The target is the head decoration protein from Barbavirus.

Target sequence: MAIGVTKVASDFTNESDLIKHESGKIWGYCRGNVTVAAAKVRGDLIQADGALAATEAAIVGVVINDTAAGESAQYLKRGECGVLKTALVYAALTPATVDARLEALGIQVIREYV

Starting binder: MSSMERRQVLLARMIRARLFKERLAEMGVSSADELSPEQRLRLIREVEAEAEREAAREMARMQ

Structure prediction before any mutation:
């Protein structure tokens, strides 16, 4: 299917591409901030110091918006919220183990039907 | 974030994805699940740093 193949390359940071529901959004209940030494993109899995998590157990959250090196990244740090599975950037981590870790933080991993 | 910064961030993401694939192939494994925790840590750190450098070089070339 070629529909969507001509989509303009997006430089937009649309949270809805990742976050499907989020409790307490007005208050930022589920969100944290961390300065990143290297650029991060929406869906990146980070550890406490903002680096890409090296183990599933070290994951403290999911980056919400693309963030340049040296800047503060906003990330989902706890529930109750849900993220789209296909938006997650698993890197070198095991997807099933990542998903379980996120669920333990209260971040639901949601599969989208076509 | 400026348009150029966003472009560099997105480029770094694309390079990072390519590097993960290339490095796993160099190590003779089909997925990171076959790596020790130490190997996985090294892989992630090296790929992230290299992708940043390569993205910066590519941005400079486009100027």

All structures and binding effects here are computed by a model rather than measured.

## Candidate 1: P37D

Q: Is P37D predicted to damage the interface between binder and target?

A: No, it likely benefits binding. P37, in the binder's second helix, has no lasting contact with the target, and D37 only grazes target T55. That seems too little to explain the gain, so the cause may be how the helix accommodates a flexible, polar residue in place of proline. P37D joins the baseline, the best design so far.

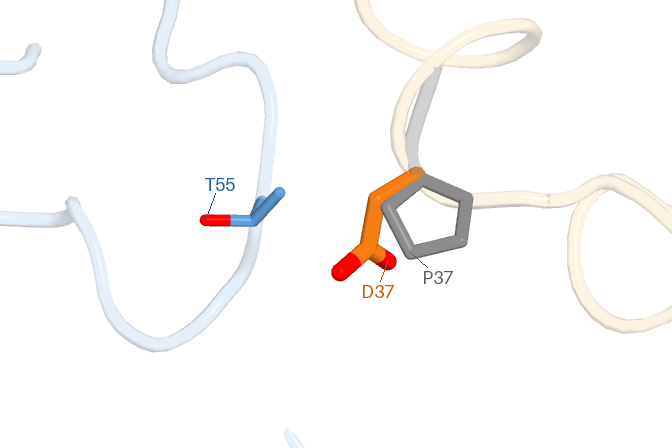
P37D near target T55, with the old binder laid onto the new pose; in close-ups the old side chain is gray, the new one orange and target residues blue. Each close-up shows one of several predicted models, with close polar atoms joined by dashes; only those that persist from model to model count as bonds in the text.

## Candidate 2: F20Y

Q: Does F20Y leave predicted binding unchanged?

A: No, it goes down. F20, in the binder's first helix, rests against target A91 and A92, while tyrosine keeps only A91. Binder R16 also loses target L52, although binder V9 picks up target D66. The added hydroxyl probably suits this small nonpolar patch poorly. F20 stays.

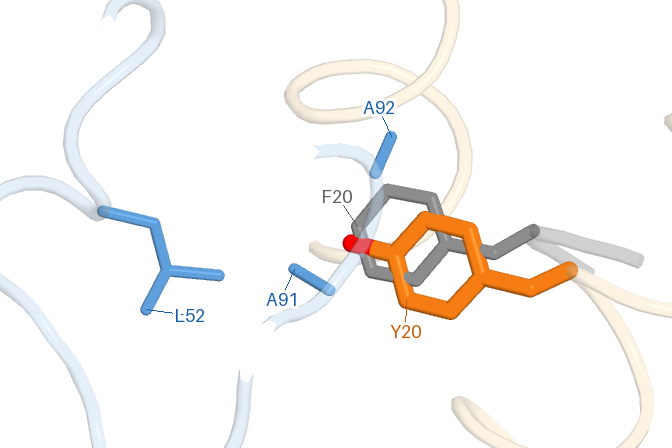
F20Y with target L52, A91 and A92.

## Candidate 3: I44V

Q: Is the I44V variant predicted to be a poorer binder than the baseline?

A: No, it is a far better one. In the second helix, I44 lies against target L52, A54 and A92. Valine, one carbon smaller, keeps L52 and A54 and gives up A92. A lost contact hardly explains a large gain, but the smaller side chain may let the helix sit more comfortably. I44V is carried forward.

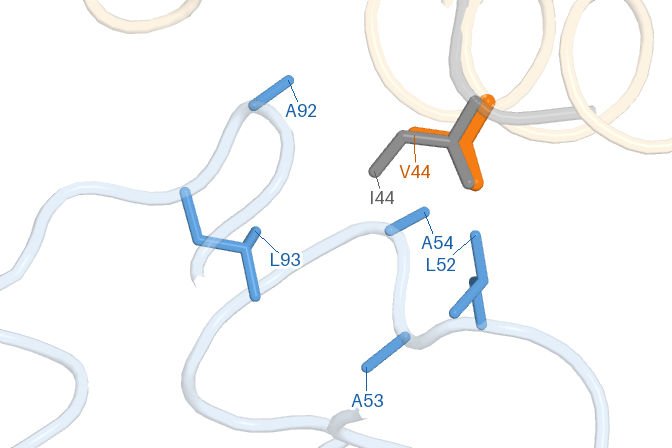
I44V with target L52, A53, A54, A92 and L93.

## Candidate 4: R40Q

Q: Would R40Q be expected to harm the interface?

A: Yes, binding likely suffers badly. Binder R40, in the second helix, forms a salt bridge with target E56. Glutamine is shorter and neutral, and with it the model cannot place the binder reliably, so its contacts are unknown. The charge pair appears to be an anchor, and R40 stays.

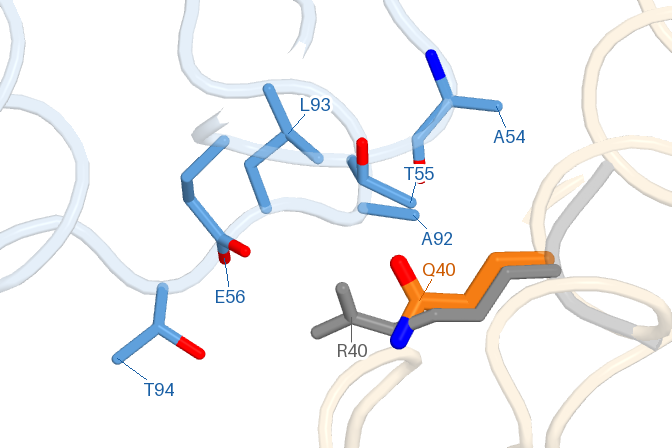
R40Q laid onto the earlier design's pose, with target A54 to E56 and A92 to T94.

## Candidate 5: F20M

Q: Is modelled binding the same after F20M?

A: No, it drops. In the current baseline, the binder's F20 ring spans target L52, A91 and A92. Methionine is also hydrophobic but reaches only A92, suggesting that a slim, flexible chain covers this patch less well than a broad ring. The baseline is unchanged.

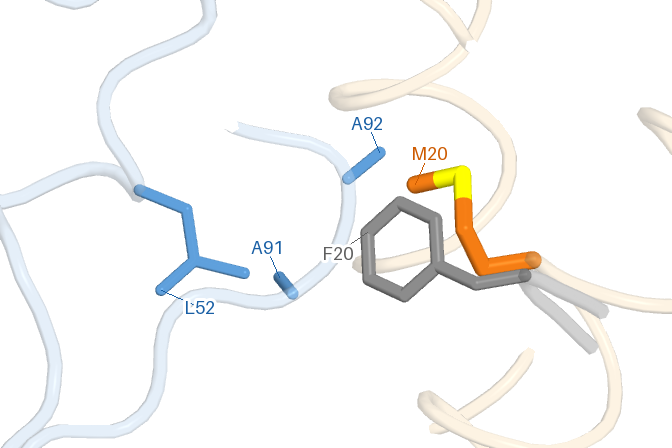
F20M with target L52, A91 and A92.

## Candidate 6: F20Y

Q: With V44 now in the binder, is the F20Y variant predicted to bind more poorly than the baseline?

A: Yes, far more poorly. Y20 touches target A91 and A92 but misses L52. Elsewhere, binder V9 loses target A68, binder E48 loses its hydrogen bond to the target L52 backbone, and binder E5 moves away from the similarly charged target E71. The hydroxyl may be nudging the whole binder out of position. F20 stays.

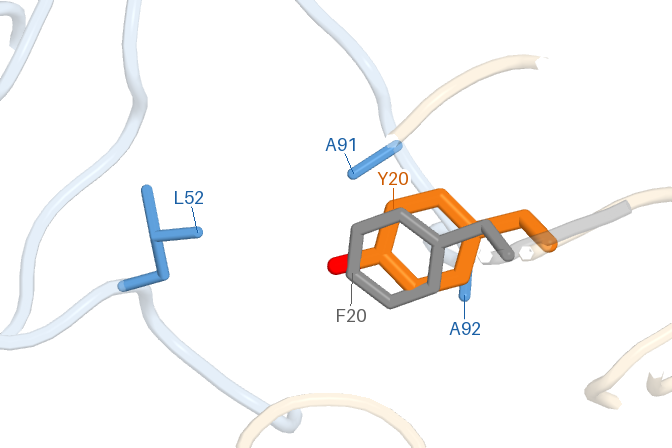
F20Y in the V44 binder, with target L52, A91 and A92.

## Candidate 7: L41V

Q: Does the model expect L41V to damage the interface?

A: No, binding likely improves. Binder L41, in the second helix, leans on target A54, and valine does the same. The contacts therefore don't explain the gain, though a compact side chain may again fit more easily against this target loop. L41V enters the baseline.

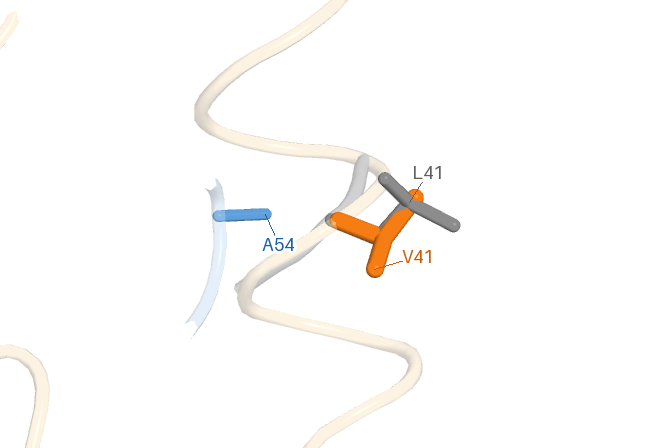
Binder mutation L41V with target A54.

## Candidate 8: E48Q

Q: Does predicted binding stay level with E48Q?

A: No, it falls sharply. From the second helix, binder E48 touches target A38 and L52, forms a salt bridge with target K40 and hydrogen-bonds to the L52 backbone. Glutamine retains only a faint touch on L52. Since the two side chains are nearly the same shape, the negative charge probably holds this arrangement together. E48 stays.

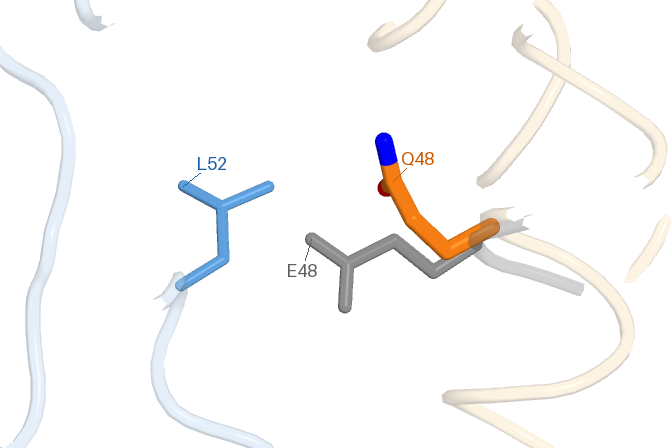
E48Q with target L52, the old binder laid onto the new pose.

## Candidate 9: R45G

Q: Is the R45G variant expected to be a weaker binder than the baseline?

A: No, it is about equivalent. Binder R45, in the second helix, hydrogen-bonds to target Q47 and the backbone of target L52, and glycine keeps neither bond. Exposed hydrogen bonds compete with water, which may be why these seem dispensable. With no gain, the baseline keeps R45.

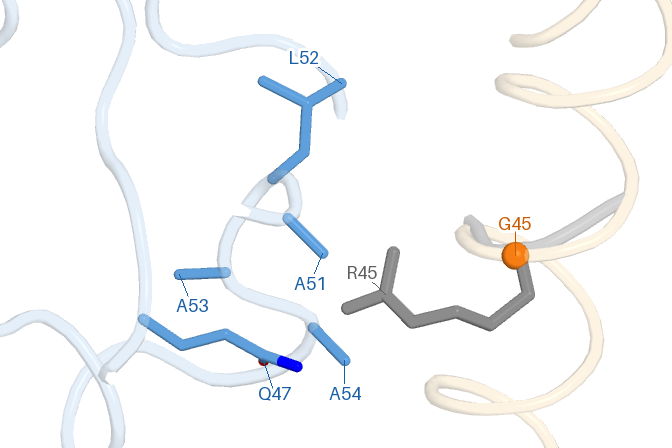
R45G with target Q47 and A51 to A54.

## Candidate 10: D37S

Q: Is D37S predicted to hurt the interface?

A: No, binding likely holds. Binder D37 just brushes target T55, and serine makes no consistent contact. The earlier gain at this position therefore seems to need neither the negative charge nor the touch on T55. D37 remains.

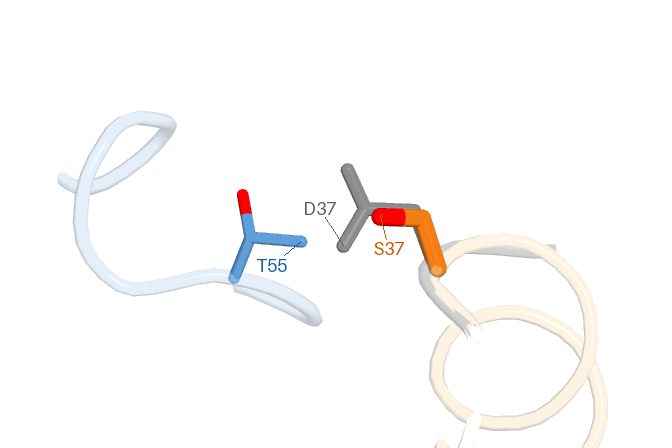
D37S near target T55.

## Candidate 11: E48V

Q: Does E48V leave computed binding where it is?

A: No, it goes down steeply. Valine still sits against target L52, but loses the contact with target A38, the salt bridge with target K40 and the backbone hydrogen bond. Together with E48Q, this suggests that neither a neutral polar group nor a hydrophobic one can replace the carboxylate. E48 stays.

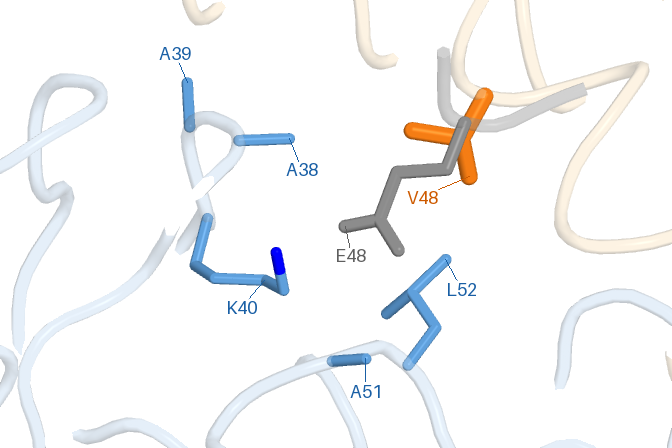
E48V with target A38, A39, K40, A51 and L52.

## Candidate 12: R6K

Q: Does the model rate the R6K variant a poorer binder than the baseline?

A: No, the two are about equal. Early in the first helix, binder R6 skims target D11, whereas lysine forms a salt bridge with target D66. The new pair brings no clear benefit, perhaps because it lies at the edge of the interface. R6 is retained.

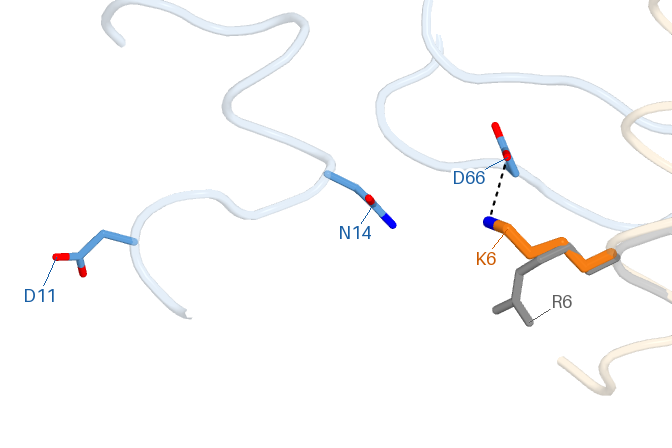
R6K with target D11, N14 and D66.

## Candidate 13: K21P

Q: Would K21P be expected to damage the interface?

A: No, it likely helps binding. Position 21 is in the binder's first helix, and neither lysine nor proline holds a contact with the target. However, binder R40 gains a hydrogen bond to the target A54 backbone and settles against target T55. Proline often bends helices, so a shift in the binder's shape is a plausible, unproven cause. K21P is carried forward.

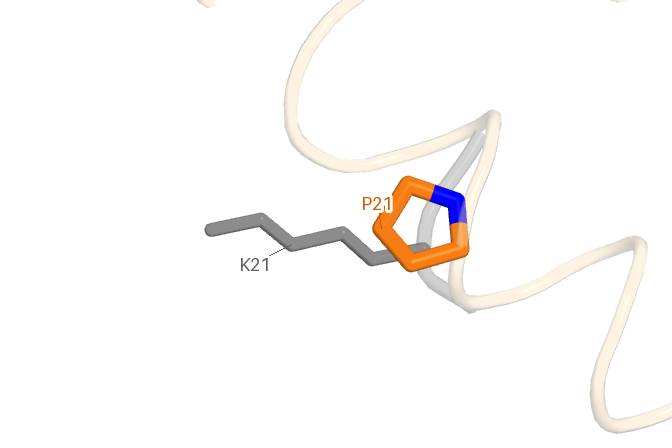
K21P, with no target residue close enough to be drawn.

## Candidate 14: D33N

Q: Is predicted binding unaffected by D33N?

A: Yes, it is essentially unchanged. In the loop between the binder's helices, D33 hydrogen-bonds to target T94 but sits near the negative target E56. Asparagine keeps the bond and removes the charge, and binder R45 regains its bonds to target Q47 and the L52 backbone. The apparent repulsion seems to cost little. D33 stays.

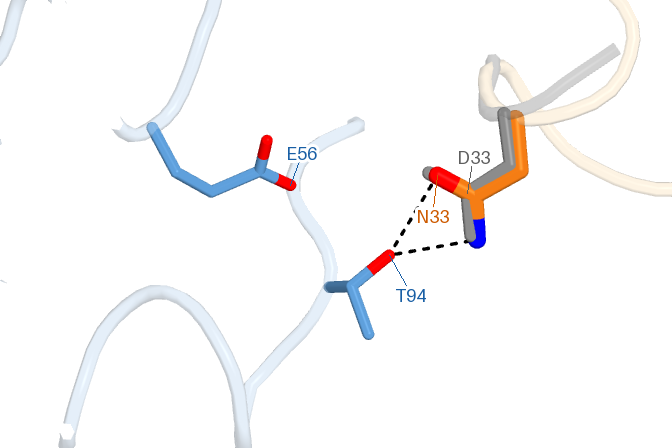
D33N with target E56 and T94.

## Candidate 15: R13E

Q: Is the R13E variant predicted to bind less well than the baseline?

A: Yes, much less well. Binder R13, in the first helix, lies against target V41. With glutamate, the model finds no trustworthy arrangement for the complex. The shorter side chain may cover V41 poorly, or its negative charge may be unwelcome near target D44. R13 stays.

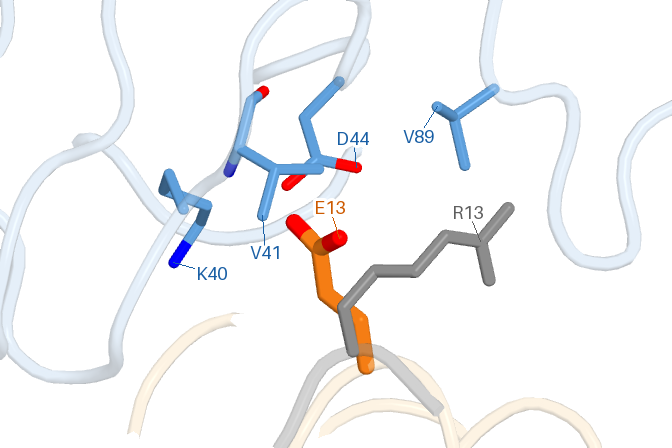
R13E laid onto the earlier design's pose, with target K40, V41, D44 and V89.

## Candidate 16: V9Q

Q: Does the model expect V9Q to harm the interface?

A: Yes, binding likely suffers greatly. Binder V9, in the first helix, nestles against target A39 and A68. Glutamine keeps A39 and hydrogen-bonds to the target T67 backbone, but loses A68. Farther off, binder F20 loses target L52, binder R40 loses its bond to target A54, and binder E5 draws away from target E71. The longer, polar side chain probably displaces the binder. V9 stays.

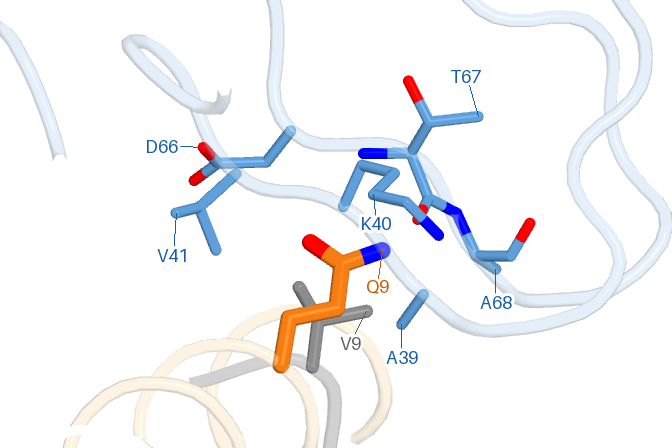
V9Q with target A39 to V41 and D66 to A68.

## Candidate 17: R13K

Q: Does R13K leave modelled binding unchanged?

A: Yes, or nearly so. Lysine rests on target V41 just as arginine does. Set beside R13E, this suggests that the position wants a long, positive side chain, without needing arginine in particular. The baseline keeps R13.

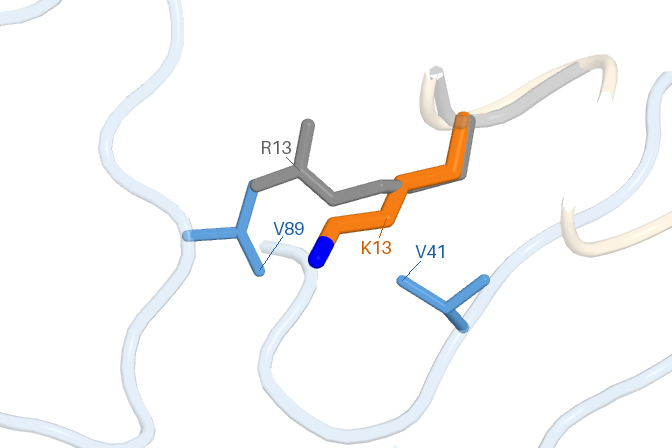
R13K with target V41 and V89.

## Candidate 18: D37Q

Q: Is the D37Q variant expected to be a poorer binder than the baseline?

A: No, it is roughly equivalent. Glutamine grazes target T55 as aspartate does, and binder R45 recovers its hydrogen bond to the target L52 backbone. With aspartate, serine and glutamine all comparable, the benefit of P37D probably comes from removing that proline. D37 remains.

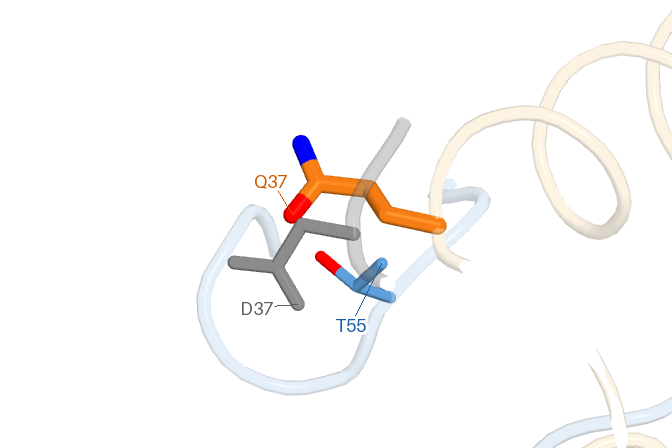
D37Q near target T55.

## Candidate 19: E5D

Q: Is E5D predicted to damage the interface?

A: No, binding likely holds. Binder E5, near the start of the first helix, sits close to the similarly charged target E71. The shorter aspartate avoids that encounter and lightly touches target A68. As with D33N, easing an apparent repulsion brings no clear gain, so E5 stays.

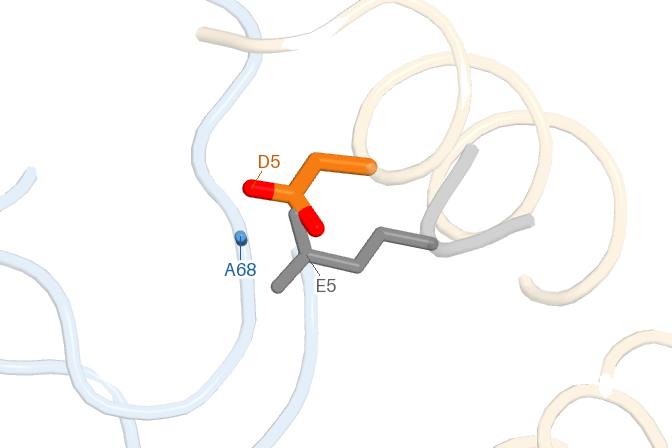
E5D near target A68.

## The final design and what the target wants

The best design is candidate 13, which carries K21P/P37D/L41V/I44V. It is predicted to bind far better than the starting binder, and the model is confident in its interface.

Final binder: MSSMERRQVLLARMIRARLFPERLAEMGVSSADELSDEQRVRLVREVEAEAEREAAREMARMQ

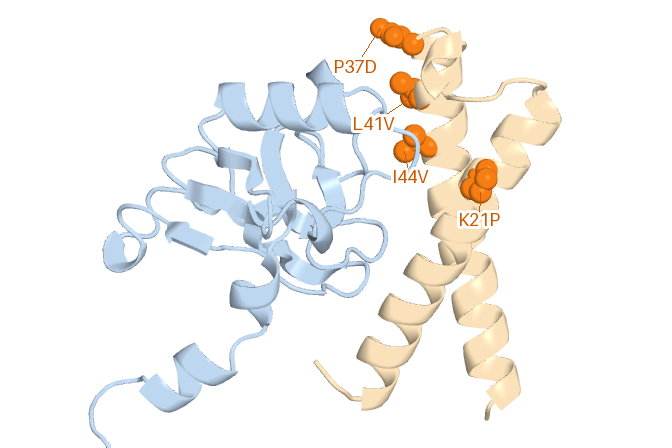
The final complex, with the target pale blue, the binder pale orange and the side chains that differ from the start as orange spheres.

The predictions favor a binder that covers the target's alanine-rich loops with closely fitted nonpolar side chains. That means binder V9 against target A39 and A68, F20 across target L52, A91 and A92, and compact valines at binder positions 41 and 44, over target A54 and, for V44, L52.

They also favor particular charges: binder R40 paired with target E56, binder E48 paired with target K40, and arginine or lysine at binder position 13 over target V41. Binder R16 forms a salt bridge with target D44, and binder E52 meets target A38 and A39, but neither is tested by mutation.

Binder positions 5, 6, 33 and 45 tolerate the replacements tried, and position 37 accepts several polar residues. Proline is favored over lysine at 21, probably through an indirect effect, but disfavored at 37. The changes to avoid, according to the predictions, are removing the charge at 40 or 48, reversing it at 13, putting a long polar residue at 9, and replacing F20 with tyrosine or methionine.